Minibinder substitutions against an RsaL-like HTH domain-containing protein from Betaproteobacteria

Target sequence: MTSNPMTAKPRKQPALRFKSGDDVSELRKKLGLNQTEFWNKLSVTQSGGSRYESGRSIPGPVRLLLHLTYGTEKQAGDLLDWLRQKE

Starting binder, 92 residues: MNDEEVFETLAEEDQATLRRAIANAKAAGEEAKRSGTKKAYEAAYRAGLIGARQNIMLTEKYEDLGKTEQAEFLKRQEQRFYEAIEEVLSYD

The site is a largely helical surface of the target, where P61, V62, L64, L65, L68, L80 and L83 form a nonpolar stretch bordered by polar and charged residues. Binder helix 3 lies along it, while helix 4 reaches target P61, L83, R84 and K86. All structures and binding changes here are computed predictions, with no measurement to confirm them. Each step is compared with the parent sequence, meaning the best design up to that point, and every substitution is in the binder.

1. With E42L, the binder's predicted hold on the target tightens greatly. The glutamate on helix 3 only grazes target L68, A76 and L80, whereas leucine packs against A76 and L80. Replacing a charge beside this nonpolar patch probably explains the gain, which comes despite a lost salt bridge between binder E60 and target R56. E42L is carried forward.

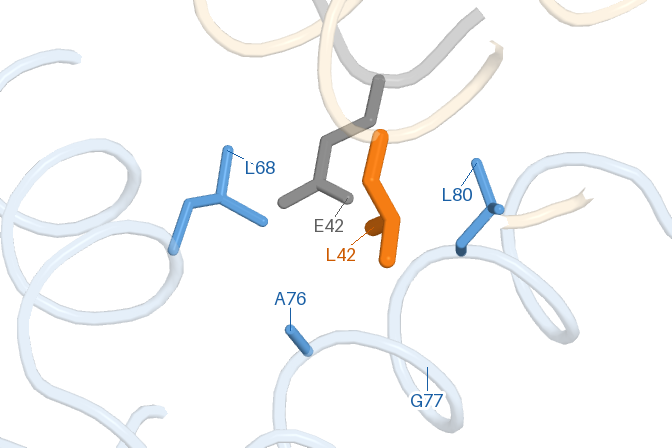
E42L beside target L68, A76 and L80, with the old side chain gray, the new one orange and target residues blue. Dashes in these pictures mark polar contacts in a single prediction; the text counts only contacts that most of the models share.

2. Of the parent sequence and the L42I+L49K variant, the parent is predicted to bind far better. Binder L42 rests on target A76 and L80, and binder L49 on target P61, L64 and L65; the variant cannot be placed reliably. Burying a lysine among nonpolar residues is a likely cause, though the isoleucine may contribute.

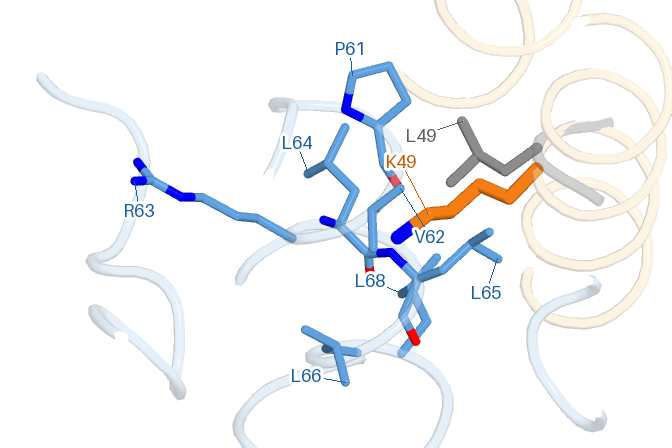
L49K laid onto the parent's pose, near target P61, L64 and L65.

3. For R46Q+Y82V, predicted binding drops sharply. Binder R46 lies against target L65 and hydrogen-bonds to target T69 and the K41 backbone, while Y82 on binder helix 4 touches target P61. The variant has no dependable pose. Both replacements are shorter and may fall short of these partners, but their effects cannot be separated.

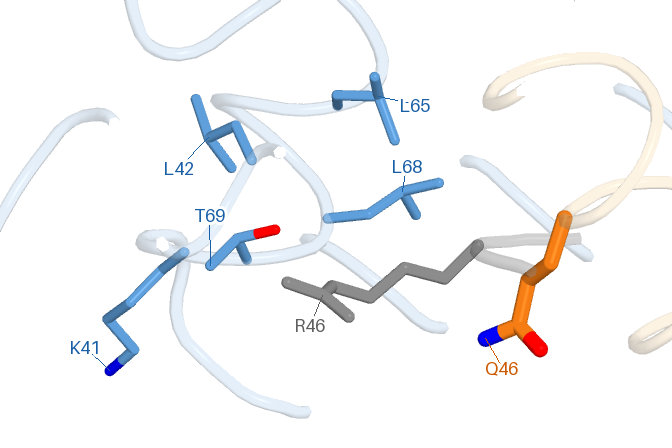
R46Q with target K41, L65 and T69.

4. With R53D+L89K, the modelled hold loosens greatly. On helix 3, aspartate keeps arginine's contact with target V62 but exchanges the target's S43 backbone and V44 for a hydrogen bond to its Y52. On helix 4, lysine still meets target L83 and R84, without leucine's backbone hydrogen bond to R84. Either new charge may be costly so close to nonpolar surface.

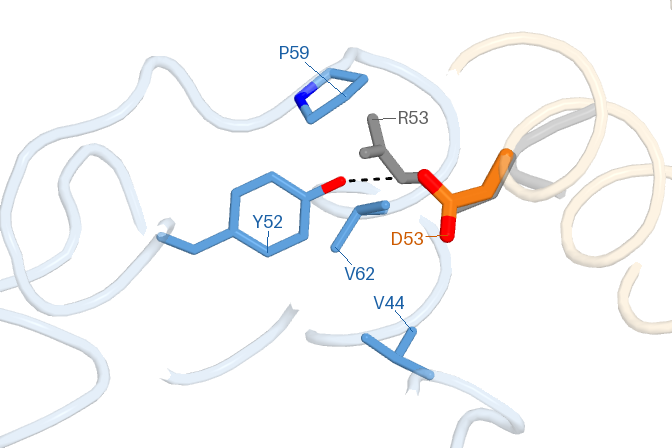
R53D near target V44, Y52 and V62, with the old binder laid onto the new pose.

5. Between the parent sequence and L42M+Y45N, the prediction strongly favors the parent. There, binder L42 meets target A76 and L80, and Y45, a turn along helix 3, covers target L68, L79 and L83. No trustworthy placement emerges for the variant. A small polar asparagine would plausibly cover those leucines poorly, although this step does not isolate it.

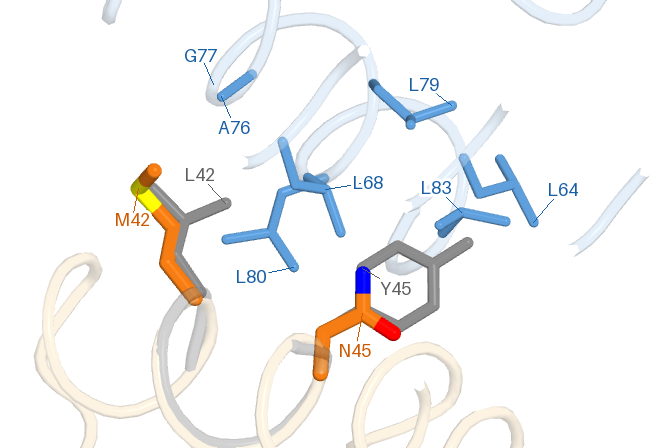
L42M+Y45N laid onto the parent's pose, near target L68, A76, L79, L80 and L83.

6. For Y41Q+R53I, predicted binding stays about level. On helix 3, glutamine trades tyrosine's packing on target L80 and R84 for a hydrogen bond to R84. Isoleucine loses arginine's hydrogen bond to the target S43 backbone but nestles against target S43, V44, P61, V62 and L65. A loss and a gain may cancel, and neither substitution is kept.

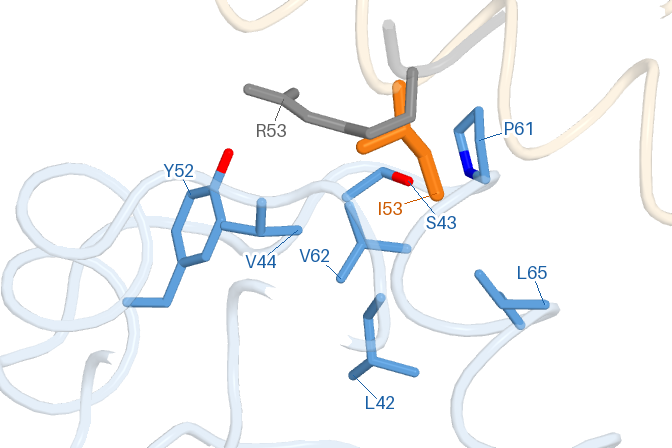
R53I among target S43, V44, P61, V62 and L65.

7. With Y45F+D92R, the expected hold is much looser. The variant, whose pose is uncertain, removes the hydroxyl from the ring lying on target L68, L79 and L83. It also reverses the charge of the binder's terminal D92, which pairs with target K86. Charge repulsion, the missing hydroxyl or both could be responsible.

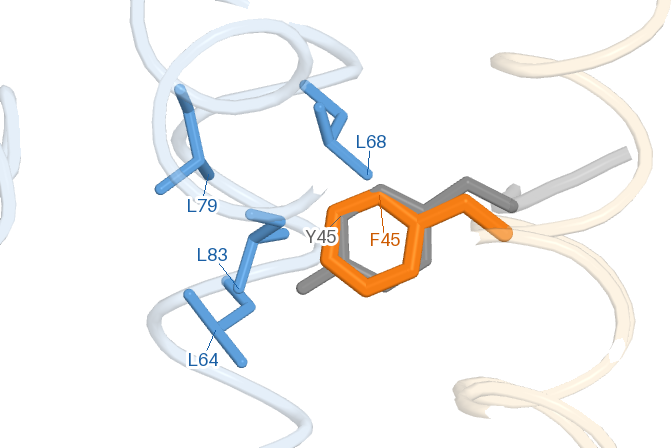
Y45F with target L68, L79 and L83.

8. Of the parent sequence and L89W, the parent is by far the better predicted binder. Binder L89 packs against target L83 and makes a backbone hydrogen bond to target R84. Tryptophan may be too bulky here, but there is no reliable variant pose to show it.

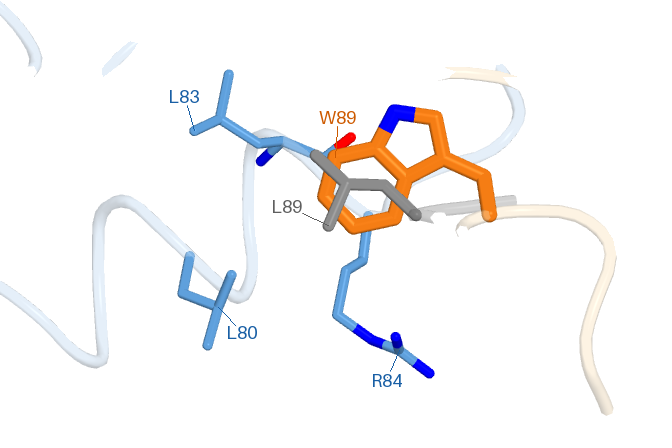
L89W beside target L80, L83 and R84.

9. For L89F, computed binding falls steeply. Phenylalanine touches target L80, L83 and R84, yet the backbone hydrogen bonds from binder positions 89 and 91 to R84 disappear. The ring may displace the end of helix 4. Together with the lysine and tryptophan variants, this suggests a preference for a moderately sized aliphatic side chain.

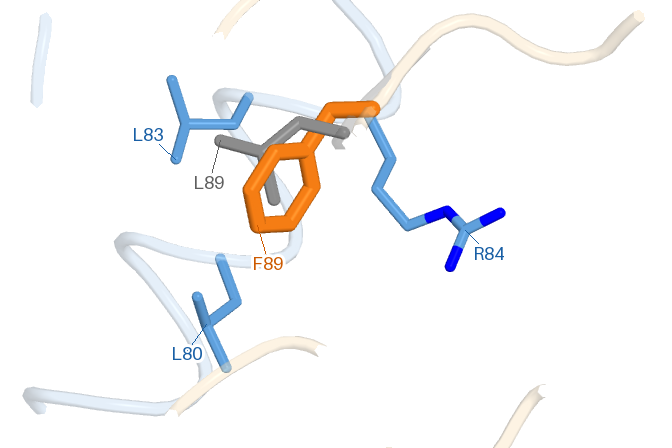
L89F beside target L80, L83 and R84.

10. With L42Y, the predicted grip weakens greatly. Tyrosine gives up leucine's contacts with target A76 and L80, instead packing on target L68 and hydrogen-bonding to its backbone. Binder R46 also loses its bond to target T69. The ring apparently cannot settle where leucine sits.

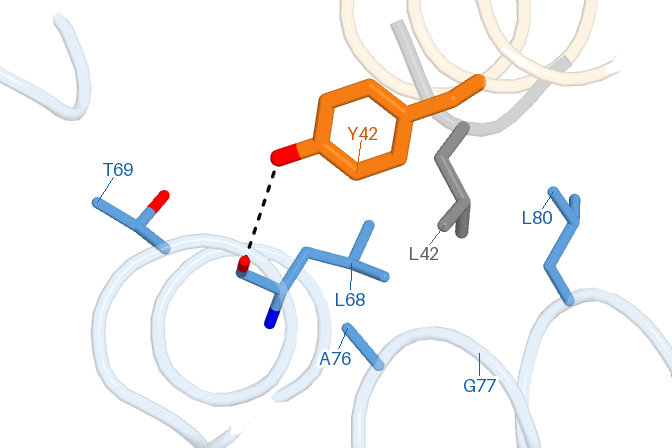
L42Y with target L68, T69, A76 and L80.

11. Between the parent sequence and K38T, the parent is expected to bind far better. K38 on binder helix 3 stretches across target G77 and L80 and forms a salt bridge with target D81. The variant's placement is unresolved, but a short, neutral threonine presumably lacks both the reach and the charge needed.

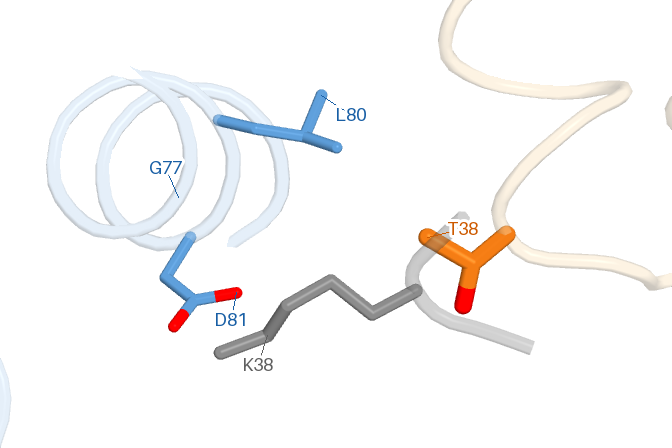
K38T with target G77, L80 and D81.

12. For R53A, predicted binding goes up. Arginine contacts target V44, V62 and the S43 backbone, while alanine only brushes target P61, V62 and L65. Its neighbors take over: binder Q54 hydrogen-bonds to the S43 backbone, and binder I56 and M57 reach target P59 and V44, respectively. Removing a bulky charge may let helix 3 seat better. R53A joins E42L in the parent sequence.

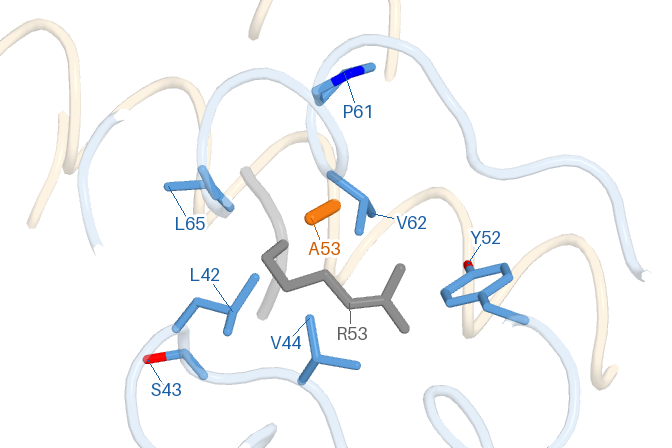
R53A among target S43, V44, P61, V62 and L65.

13. With Y41Q alone, the modelled hold loosens greatly. Ring packing on target R84 gives way to a hydrogen bond, and binder K38 and L42 lose touch with target G77 and A76, respectively. The ring seems to support this end of the interface. R53I may therefore have masked a cost in step 6, although the parent differs.

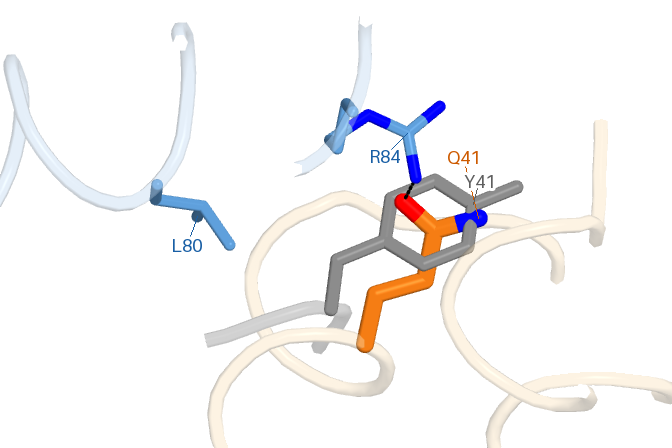
Y41Q beside target L80 and R84.

14. Of the parent sequence and Y41F+M57E, the variant is the better predicted binder. Phenylalanine preserves the packing on target R84. Farther along helix 3, glutamate replaces methionine's contact with target V44 by packing on target T45 and hydrogen-bonding to its side chain and backbone. These bonds offer a plausible explanation, but neither substitution is tested alone. Both are carried forward.

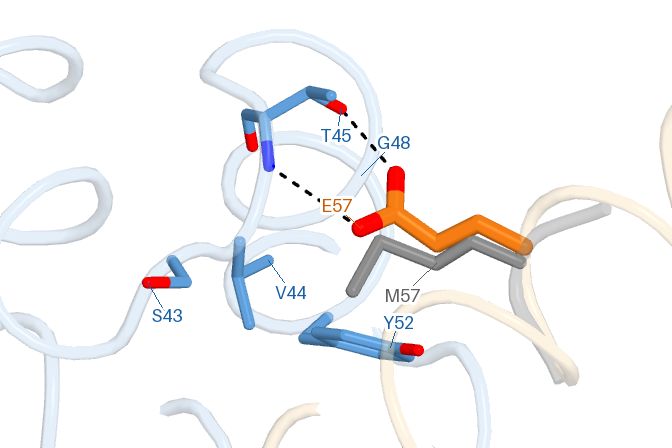
M57E with target V44, T45 and Y52.

15. For Y45I, computed binding goes down. Tyrosine spans target L68 and L83, whereas isoleucine only skims target L80. Nonpolar character alone seems insufficient here without the ring's reach.

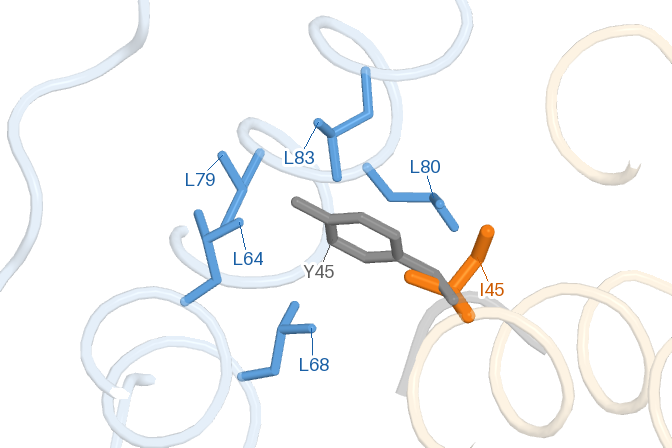
Y45I with target L68, L80 and L83.

16. With F41D+E57L, the predicted hold slackens greatly. Aspartate stays against target R84 and adds a salt bridge, but the ring is gone. Leucine touches target Y52 and forfeits glutamate's hydrogen bonds to target T45. Either loss could matter, and the new charge pair evidently does not offset the combination.

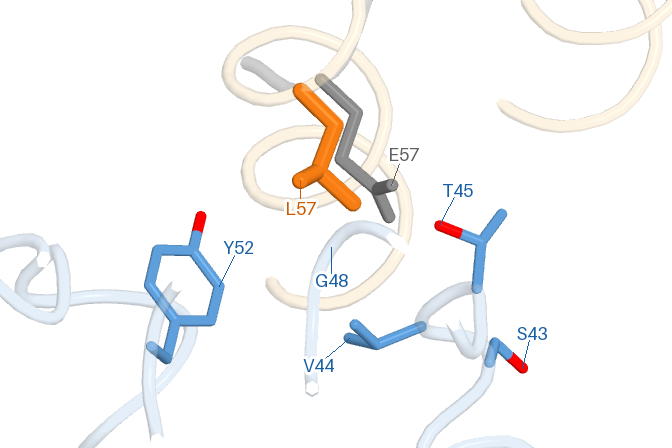
E57L with target V44, T45 and Y52.

17. Between the parent sequence and L42M, neither is clearly the better predicted binder. Methionine retains leucine's contacts with target A76 and L80 and adds target L68, so a flexible nonpolar chain appears to serve about as well. This points toward Y45N as the liability in step 5, albeit on a different parent. Leucine stays.

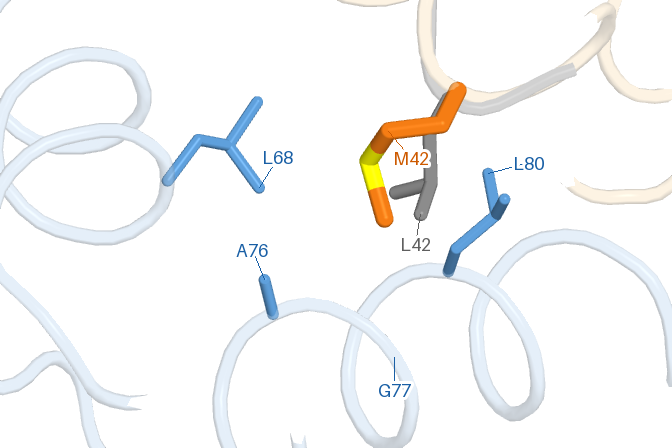
L42M beside target L68, A76 and L80.

The best design in this ranked series carries Y41F+E42L+R53A+M57E. It is predicted to bind far better than the start, and its interface is modelled with confidence.

Final sequence: MNDEEVFETLAEEDQATLRRAIANAKAAGEEAKRSGTKKAFLAAYRAGLIGAAQNIELTEKYEDLGKTEQAEFLKRQEQRFYEAIEEVLSYD

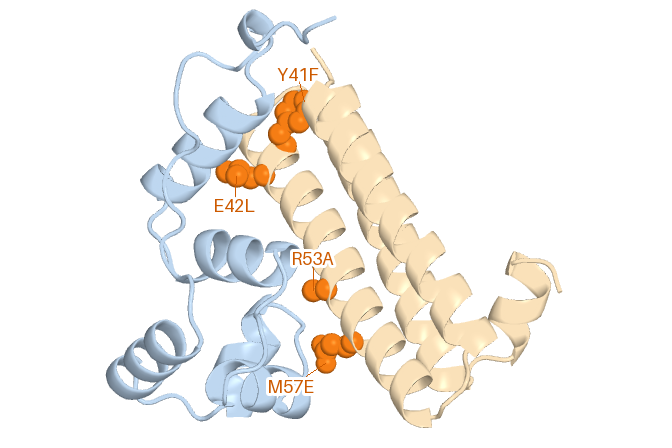
The final complex, with the target pale blue, the binder pale orange and the side chains of Y41F+E42L+R53A+M57E as orange spheres.

The predictions favor a helix 3 with a nonpolar center and polar anchors on either side. The clearest preferences on the binder are lysine at 38 for target D81, an aromatic ring at 41 against target R84, leucine or methionine at 42 for target A76 and L80, tyrosine at 45 over target L68 and L83, and alanine over arginine at 53. On helix 4, leucine at 89 suits target L83.

Support for other binder positions comes only from paired substitutions: nonpolar L49 on target P61, L64 and L65, hydrogen bonds from R46 and E57 to target T69 and T45, the Y82 ring on target P61, and acidic D92 near target K86.

The predictions argue against aromatic bulk at binder 42 or 89, shorter side chains at 38 or 45, a polar replacement for the ring at 41 and, less certainly, a charge at 49. Adding a hydrogen bond or salt bridge is not expected to help when it sacrifices the packing at 41 or 42.